# Designing a minibinder for a Sphingobacterium DUF4142 protein

The target is a DUF4142 domain-containing protein from Sphingobacterium: MNIQVYLWIVLSSFLSMPAVSQQGTTEESMLRNIVFMRTEGLIMTQFMEKYSKDKKILMLCNSAKDYYEKTQPTLLEVVKGKSLDLDKGQFEQIWKAAQKSFETYDVKNQAIWNSLYEEHVQASIRAYMMLLQEREWPDVTYFALEALPGLINLQEEFTKLKLK

The starting design is an 88-residue minibinder: SYDFSKANKKQRKVLKKYQKVQNKLLKKVMKIEDKKILVKALNVLREKDKQFEKLLEKFEDSDDDDKFEDLVDDLIEDMVEEFNKTIS

A model of the two together, with the target as the first chain:
């Protein structure tokens, strides 16, 4: 396993923090984490779409883009009135790390990339489930309820691909 | 989204009643193993949350707090009934 793929796995696992909240940052921290995980998911979708030749994977990427696009307006309304301290530099770092990982993309490694993406979707689902346990803000609960069913459906699409 | 910091005492009591029932159902959601049932259960809660938000908006400028409470009680009953049917 190359070091870039390893770092991506470690980052995804770190973002799947346990339900026990950090000091003074419980629901805020979880919502911020979800914003970053969605950014990671879109970047992974874009790179898989760019480099894959498999029509089934391309259709899955379209489903993922449609999912993120349709759920984004509610997220933007929810974050507007909150102080999430979203650092533009962190988004750029995520983008650059993903781009560097995909520079070594090889069609022979497609199964590894599919597995990494499915693991990211699974981690995202856990993050939303943890957010639903921390119901300080009703509008965040509303967003999580809107976003979670489509993400579970997306995970099921990955499972079907992996079995084939 | 309703600004709960400015809600009167009765409106906050009704909100807390709704959240308490929603919280109990969400704890059951965490134990659902079947992905199809999980999605259906989440969609019930999502649709009821949409209806609750519309009730909050409808009564934002109203002083008919008793009517608001009655409608939320009906919504809670429907939510529990539909949720239990979905996971049974």
């Amino acid at each position: 396993m190359n070091i870039q793929v390893y770092l991506w796995i470690v980052l995804s696992s770190f973002l799947s923090m346990p339900a026990v909240s950090q000091q003074g940052t419980t629901e805020e921290s979880m919502l911020r984490n979800i914003v970053f995980m969605r950014t990671e998911g879109l970047i992974m979708t874009q790179f898989m779409e760019k480099y894959s030749k498999d029509k089934k994977i391309l259709m899955l990427c379209n489903s993922a883009k449609d999912y993120y696009e349709k759920t984004q307006p509610t997220l933007l309304e929810v974050v507007k009135g909150k102080s999430l301290d979203l650092d533009k530099g962190q988004f750029e770092q995520i983008w650059k790390a993903a781009q560097k990982s995909f520079e070594t993309y090889d069609v022979k490694n497609q199964a590894i990339w599919n597995s990494l993406y499915e693991e990211h979707v699974q981690a995202s689902i856990r993050a939303y489930m943890m957010l639903l346990q921390e119901r300080e803000w009703p509008d965040v609960t509303y967003f999580a309820l809107e976003a979670l069913p489509g993400l579970i459906n997306l995970q099921e699409e990955f499972t079907k691909l992996k079995l084939k | 989204s309703y600004d709960f910091s400015k809600a009167n005492k009765k409106q906050r009591k009704v909100l807390k009643k709704y959240q308490k029932v929603q919280n109990k159902l969400l704890k059951k959601v965490m134990k659902i193993e079947d992905k199809k049932i999980l999605v259906k259960a989440l969609n019930v809660l999502r649709e009821k949350d949409k209806q609750f938000e519309k009730l909050l908006e409808k009564f934002e400028d109203s002083d008919d707090d008793d009517k608001f409470e009655d409608l939320v009680d009906d919504l809670i009953e429907d939510m529990v009934e539909e949720f239990n049917k979905t996971i049974s």

The target site is mostly helical. Met129, Leu132, Leu145, Leu148, Pro149 and Ile152 offer hydrophobic surface, along with Pro138 and Tyr142, while Arg135, Asp139, Glu146 and Glu156 supply charges. The binder meets it with an N-terminal loop and helices 1 and 2. Below, Glu77 and all residues numbered above 88 are the target's; the rest are the binder's.

All structures and outcomes here come from computation, and none has been checked by experiment. Each trial is compared with the template, the best design so far.

## 1. Val39His and Leu45Tyr

On helix 2, Val39 touches target Ile152 and Leu45 touches target Leu145. Mutating both is predicted to weaken binding greatly. No reliable complex emerges. Larger, more polar rings may suit these hydrophobic partners poorly, but the two effects cannot be separated.

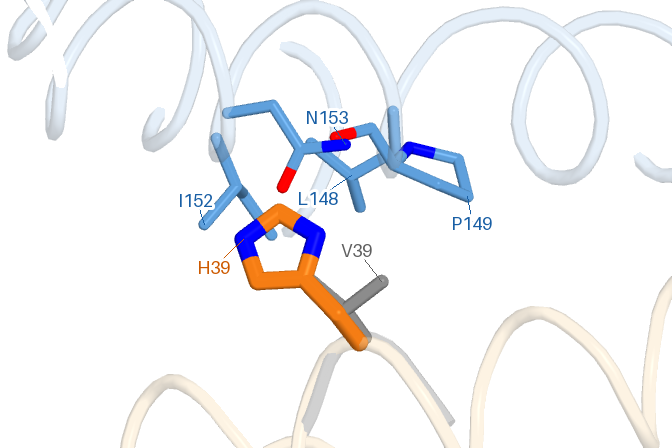
Val39His overlaid on the template's pose near Leu148, Pro149, Ile152 and Asn153, with the old side chain gray, the new one orange and target residues blue. These views use one predicted model apiece and draw its polar contacts as dashes; some don't hold up in repeat predictions, and the text doesn't count them.

## 2. Leu45Phe

Leu45, the partner of target Leu145, now changes alone. Predicted binding is reduced, and the binder's placement is uncertain. Phenylalanine is also hydrophobic, so size or shape is the likely problem.

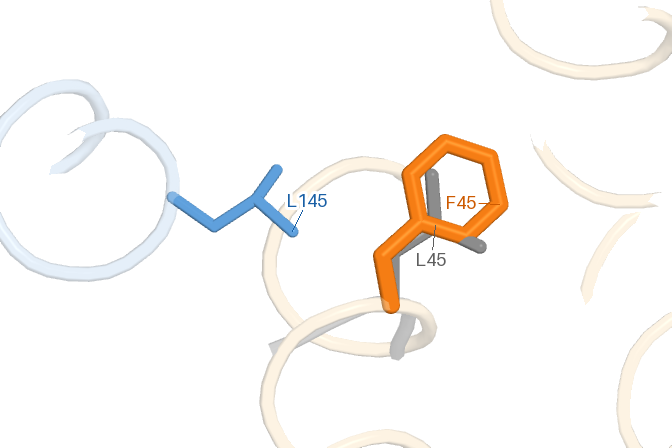
Leu45Phe beside target Leu145.

## 3. Leu42Pro

Leu42 rests against target Leu148 from within helix 2. Proline here is computed to be highly unfavorable, with no dependable pose. Lacking a backbone amide hydrogen, it probably disrupts the helix that carries much of the interface.

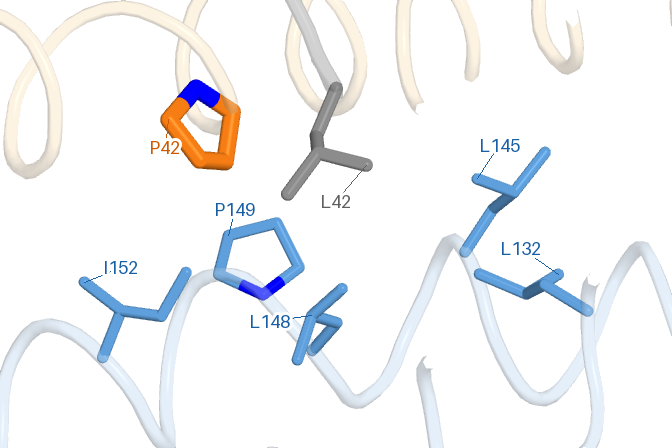
Leu42Pro among target Leu132, Leu145, Leu148, Pro149 and Ile152.

## 4. Arg46Lys

Arg46, on helix 2, lies against target Leu145 and Glu146. With lysine, predicted binding is essentially unchanged, so the template stays. Lys46 keeps both partners and adds Tyr142, suggesting that one long, positive side chain can stand in for another.

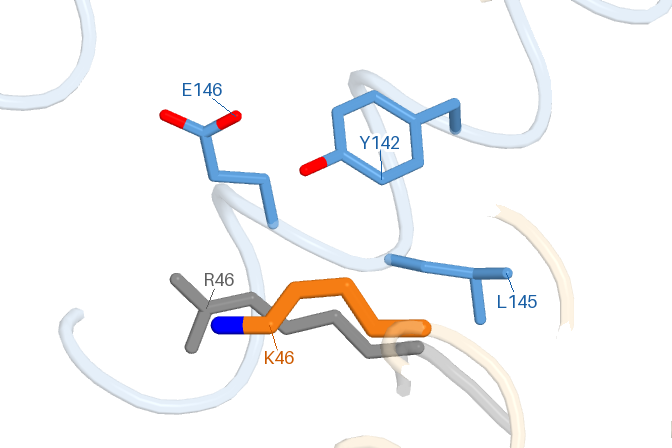
Arg46Lys with target Tyr142, Leu145 and Glu146.

## 5. Lys35Arg and Leu42Phe

Lys35, on helix 2, touches target Ile152, hydrogen-bonds to Gln155 and forms a salt bridge with Glu156; Leu42 contacts Leu148. Computed binding goes down sharply for the pair, and no trustworthy complex results. Arginine preserves the charge, so crowding by phenylalanine is plausible, though neither mutation is tested alone.

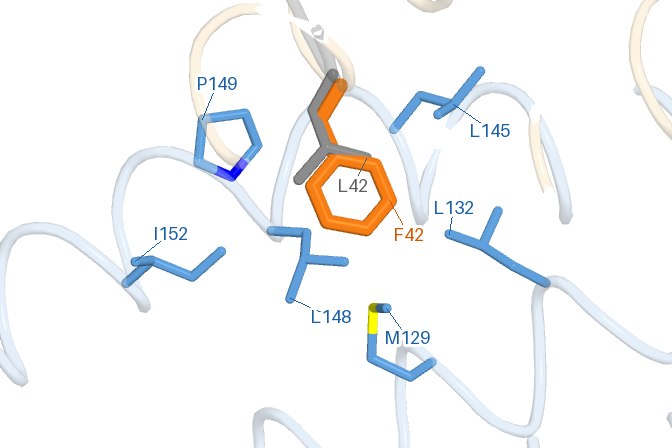
Leu42Phe overlaid on the template's pose near target Met129, Leu132, Leu148 and Ile152.

## 6. Phe4Tyr and Leu26Ile

Phe4, in the loop, touches target Pro138, while Leu26, on helix 1, meets Leu132 and Arg135. Together the mutations greatly improve predicted binding, and this variant becomes the template. Tyr4 reaches Asp139 as well as Pro138, and Ile26 keeps leucine's partners. The added hydroxyl, a better fit from isoleucine's branching, or both could be responsible.

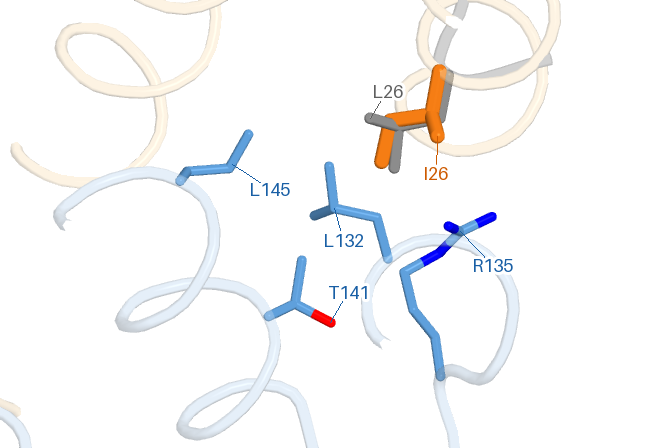
Leu26Ile with target Leu132, Arg135, Thr141 and Leu145.

## 7. Val39Tyr and Arg46Asn

Val39 contacts target Ile152, and Arg46 contacts Leu145 and Glu146. This combination is predicted to be strongly deleterious. The binder docks differently: Tyr39 meets Arg135 and Thr141, while Asn46 touches Gln133 and hydrogen-bonds to the Met129 backbone. The shift suggests that helix 2 no longer suits its original place.

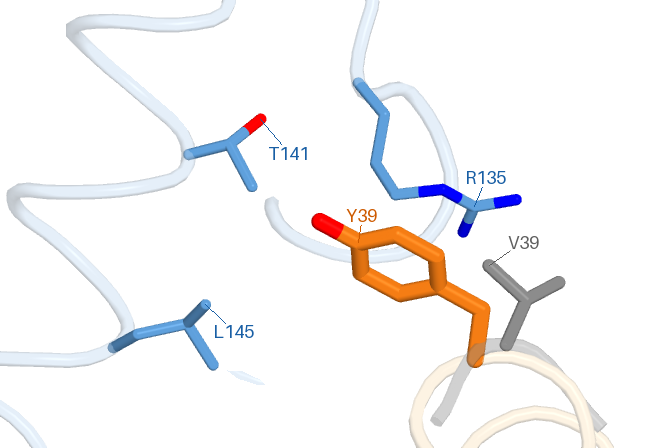
Val39Tyr near target Arg135, Thr141 and Leu145, with the template overlaid on the new pose.

## 8. Arg46Val

Arg46 alone is replaced beside target Leu145 and Glu146. Predicted binding falls steeply, leaving the pose unresolved. Short, β-branched valine may fail to reach these partners, and it is also less favorable in a helix.

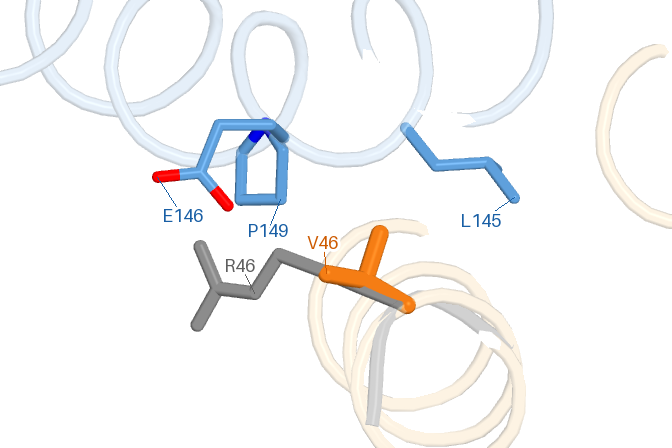
Arg46Val overlaid on the template's pose near target Leu145, Glu146 and Pro149.

## 9. Arg46Lys

Lysine again replaces the arginine touching target Leu145 and Glu146, now alongside Tyr4 and Ile26. The mutation is predicted to be neutral and is not kept. Lys46 adds Tyr142, but losses elsewhere, including the hydrogen bond from binder Ser1 to target Glu77, may offset this.

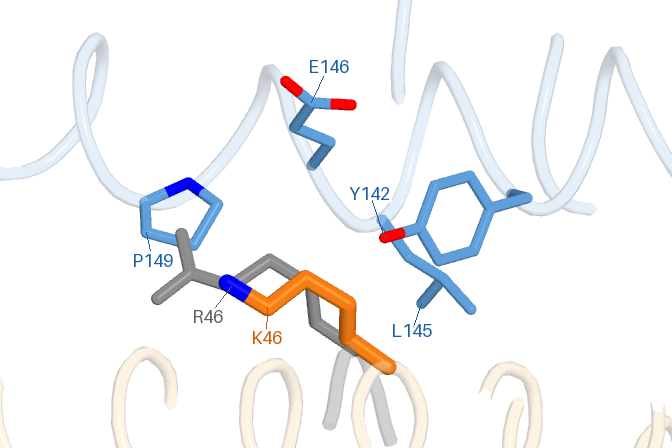
Arg46Lys with target Tyr142, Leu145, Glu146 and Pro149.

## 10. Val39Phe

Val39 sits against target Ile152. With phenylalanine, computed binding goes down. The ring contacts Pro149 and Asn153 instead, as though too large for valine's place, and Ser1 loses its bond to Glu77.

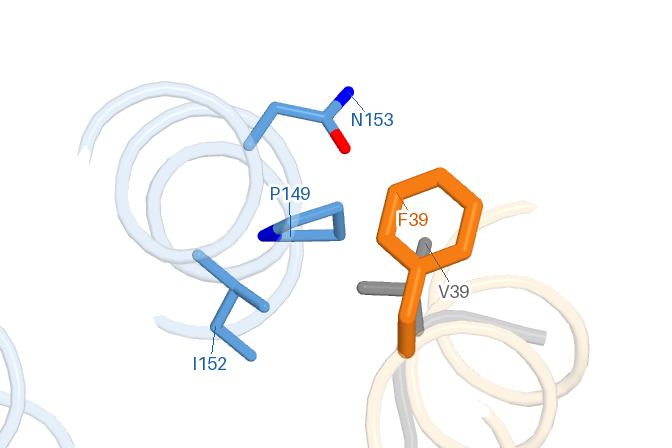
Val39Phe near target Pro149, Ile152 and Asn153.

## 11. Leu45Gln

Leu45 makes a hydrophobic contact with target Leu145. Glutamine is predicted to weaken binding severely. It still touches Leu145, but neighboring contacts shift, with Asn43 leaving Pro149 and Asp49 leaving Leu145. A polar amide is probably a poor partner here; together with Leu45Phe, this suggests that both hydrophobicity and shape matter.

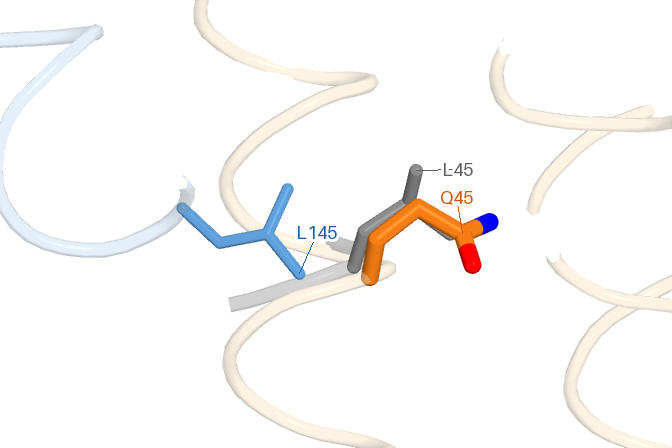
Leu45Gln beside target Leu145.

## 12. Ile26Trp

Ile26 nestles against target Leu132 and Arg135. Tryptophan is computed to be very unfavorable. The binder cannot be placed reliably, perhaps because the bulky indole holds helix 1 away from the target.

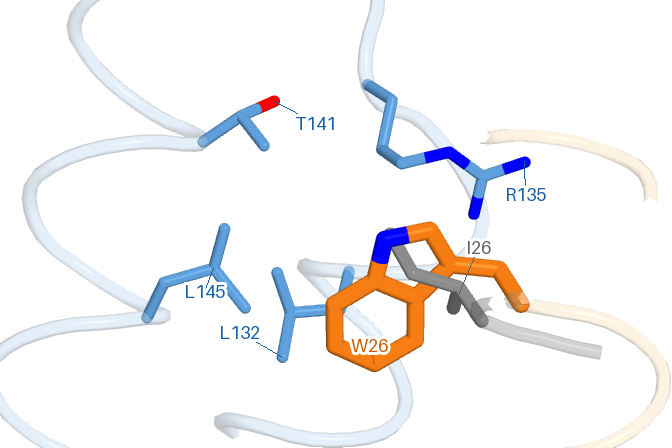
Ile26Trp with target Leu132, Arg135, Thr141 and Leu145.

## 13. Asn23Asp

Asn23, on helix 1, touches target Arg135. Aspartate leaves predicted binding about the same, and the template stands. Asp23 forms a salt bridge with Arg135, while Ser1 loses its bond to Glu77. Surface ion pairs often gain little because both charges give up water, which may apply here.

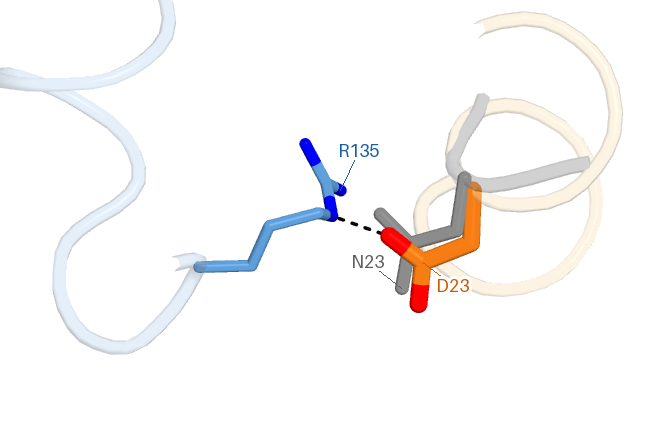
Asn23Asp beside target Arg135.

## 14. Tyr4Thr

Tyr4 contacts target Pro138 and Asp139 from the loop. Threonine is predicted to strengthen binding and enters the template. Thr4 retains only Pro138, but binder Tyr2 now settles against Pro138, Asp139 and Tyr142. The smaller residue seems to make room for its aromatic neighbor.

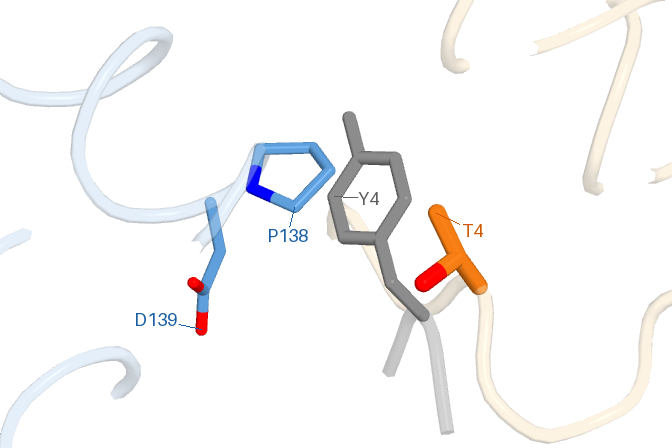
Tyr4Thr with target Pro138 and Asp139.

## 15. Ile26Gln

Glutamine replaces the isoleucine facing target Leu132 and Arg135. Predicted binding is greatly reduced. Gln26 only grazes Leu132, Thr141 and Leu145, and Tyr2 loses its contacts, although Lys50 gains a salt bridge with Glu146. Given the tryptophan result, position 26 appears to need a medium-sized hydrophobic residue.

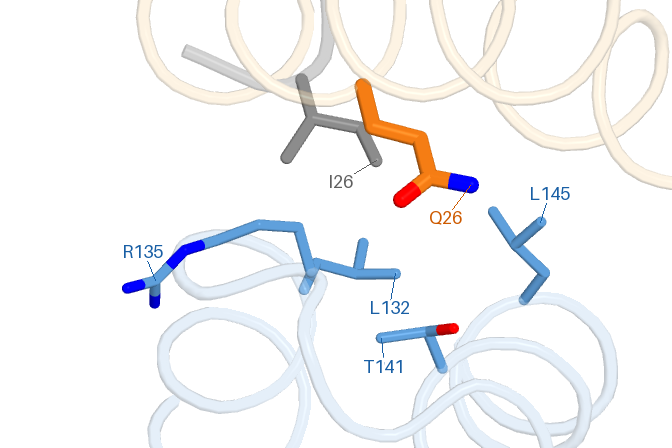
Ile26Gln with target Leu132, Arg135, Thr141 and Leu145.

## 16. Arg46His

Arg46 still lies against target Leu145 and Glu146. With histidine, computed binding goes up, and the mutation is carried forward. His46 keeps both partners and adds Tyr142, while Leu42 gains Pro149. Lysine also reaches Tyr142 without benefit, so the advantage may lie in how the compact ring fits.

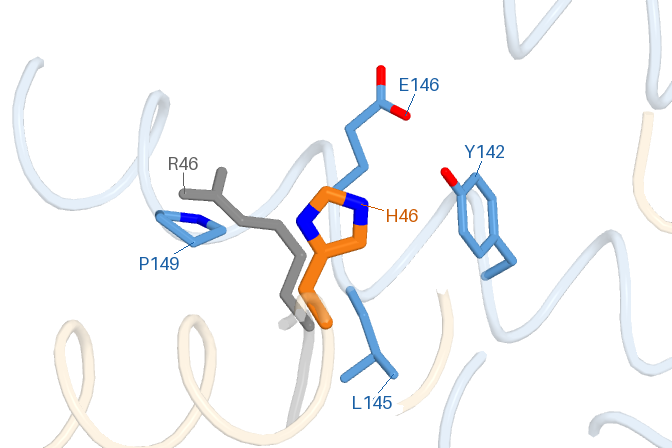
Arg46His with target Tyr142, Leu145, Glu146 and Pro149.

## 17. Asp49Met

Asp49, on helix 2, touches target Tyr142 and Leu145. Methionine is predicted to be neutral and is not adopted. Met49 meets Pro138, Thr141 and Tyr142, and Ser1 and His46 gain hydrogen bonds to the target. However, Thr4 loses Pro138 and Tyr2 loses Asp139 and Tyr142, so gains and losses may cancel.

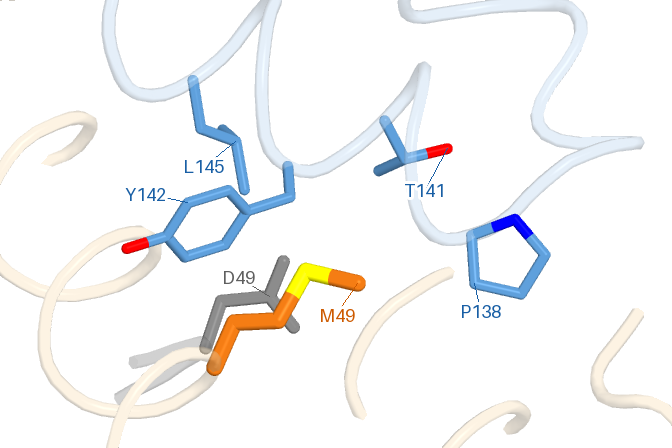
Asp49Met with target Pro138, Thr141, Tyr142 and Leu145.

## 18. Asn23Asp and Lys35Ser

In this template, Asn23 hydrogen-bonds to target Arg135, and Lys35 touches Ile152 and Glu156. Computed binding holds roughly steady, so neither mutation is kept. Asp23 forms a salt bridge with Arg135 and Ser35 hydrogen-bonds to Glu156, suggesting that these positions accept alternative polar pairings.

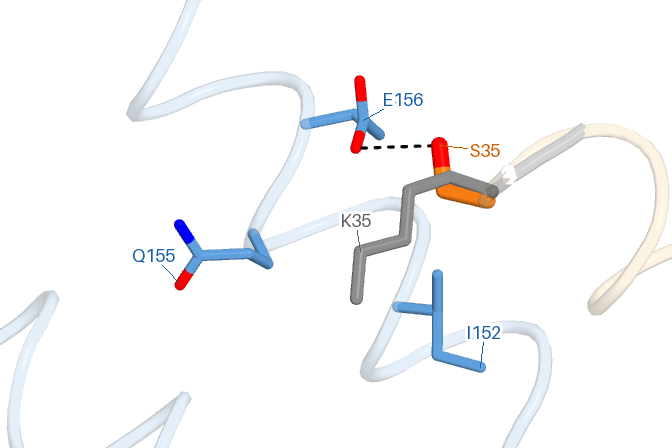
Lys35Ser near target Ile152, Gln155 and Glu156.

## The final design

The best design comes from trial 16 and differs from the start by Phe4Thr, Leu26Ile and Arg46His. Its predicted binding is much improved, and its interface is modelled with confidence.

Its sequence is: SYDTSKANKKQRKVLKKYQKVQNKLIKKVMKIEDKKILVKALNVLHEKDKQFEKLLEKFEDSDDDDKFEDLVDDLIEDMVEEFNKTIS

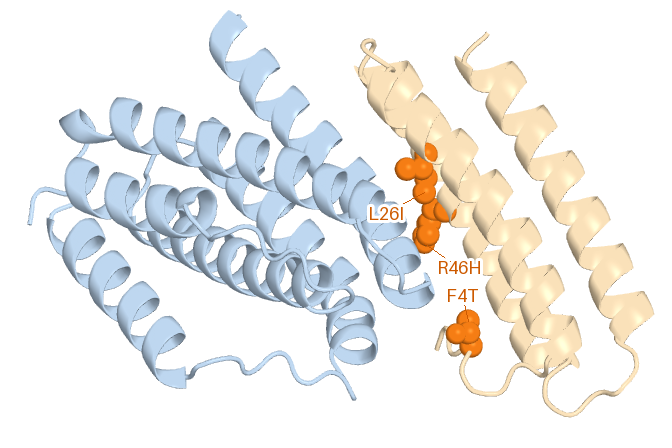
The final complex, with the target pale blue, the binder pale orange and side chains that differ from the start as orange spheres.

## What this target wants from a binder

The predictions favor a hydrophobic center of modestly sized aliphatic side chains: binder Ile26 against target Leu132, Val39 against Pro149 and Ile152, Leu42 against Leu148 and Pro149, and Leu45 against Leu145. Met30 and Leu38 extend this surface but are never varied. Variants with aromatic rings at 26, 39, 42 or 45, glutamine at 26 or 45, or proline at 42 are all disfavored, although the ring at 42 appears only in a double mutant.

Around that center, the predictions prefer histidine at 46, against Tyr142, Leu145 and Glu146. Arginine and lysine are tolerated there, and valine is best avoided. In the loop, threonine is favored over tyrosine at 4, apparently because it lets Tyr2 engage the target. Positions 23, 35 and 49 accept the alternatives tried, but a new salt bridge or hydrogen bond does not by itself ensure better predicted binding.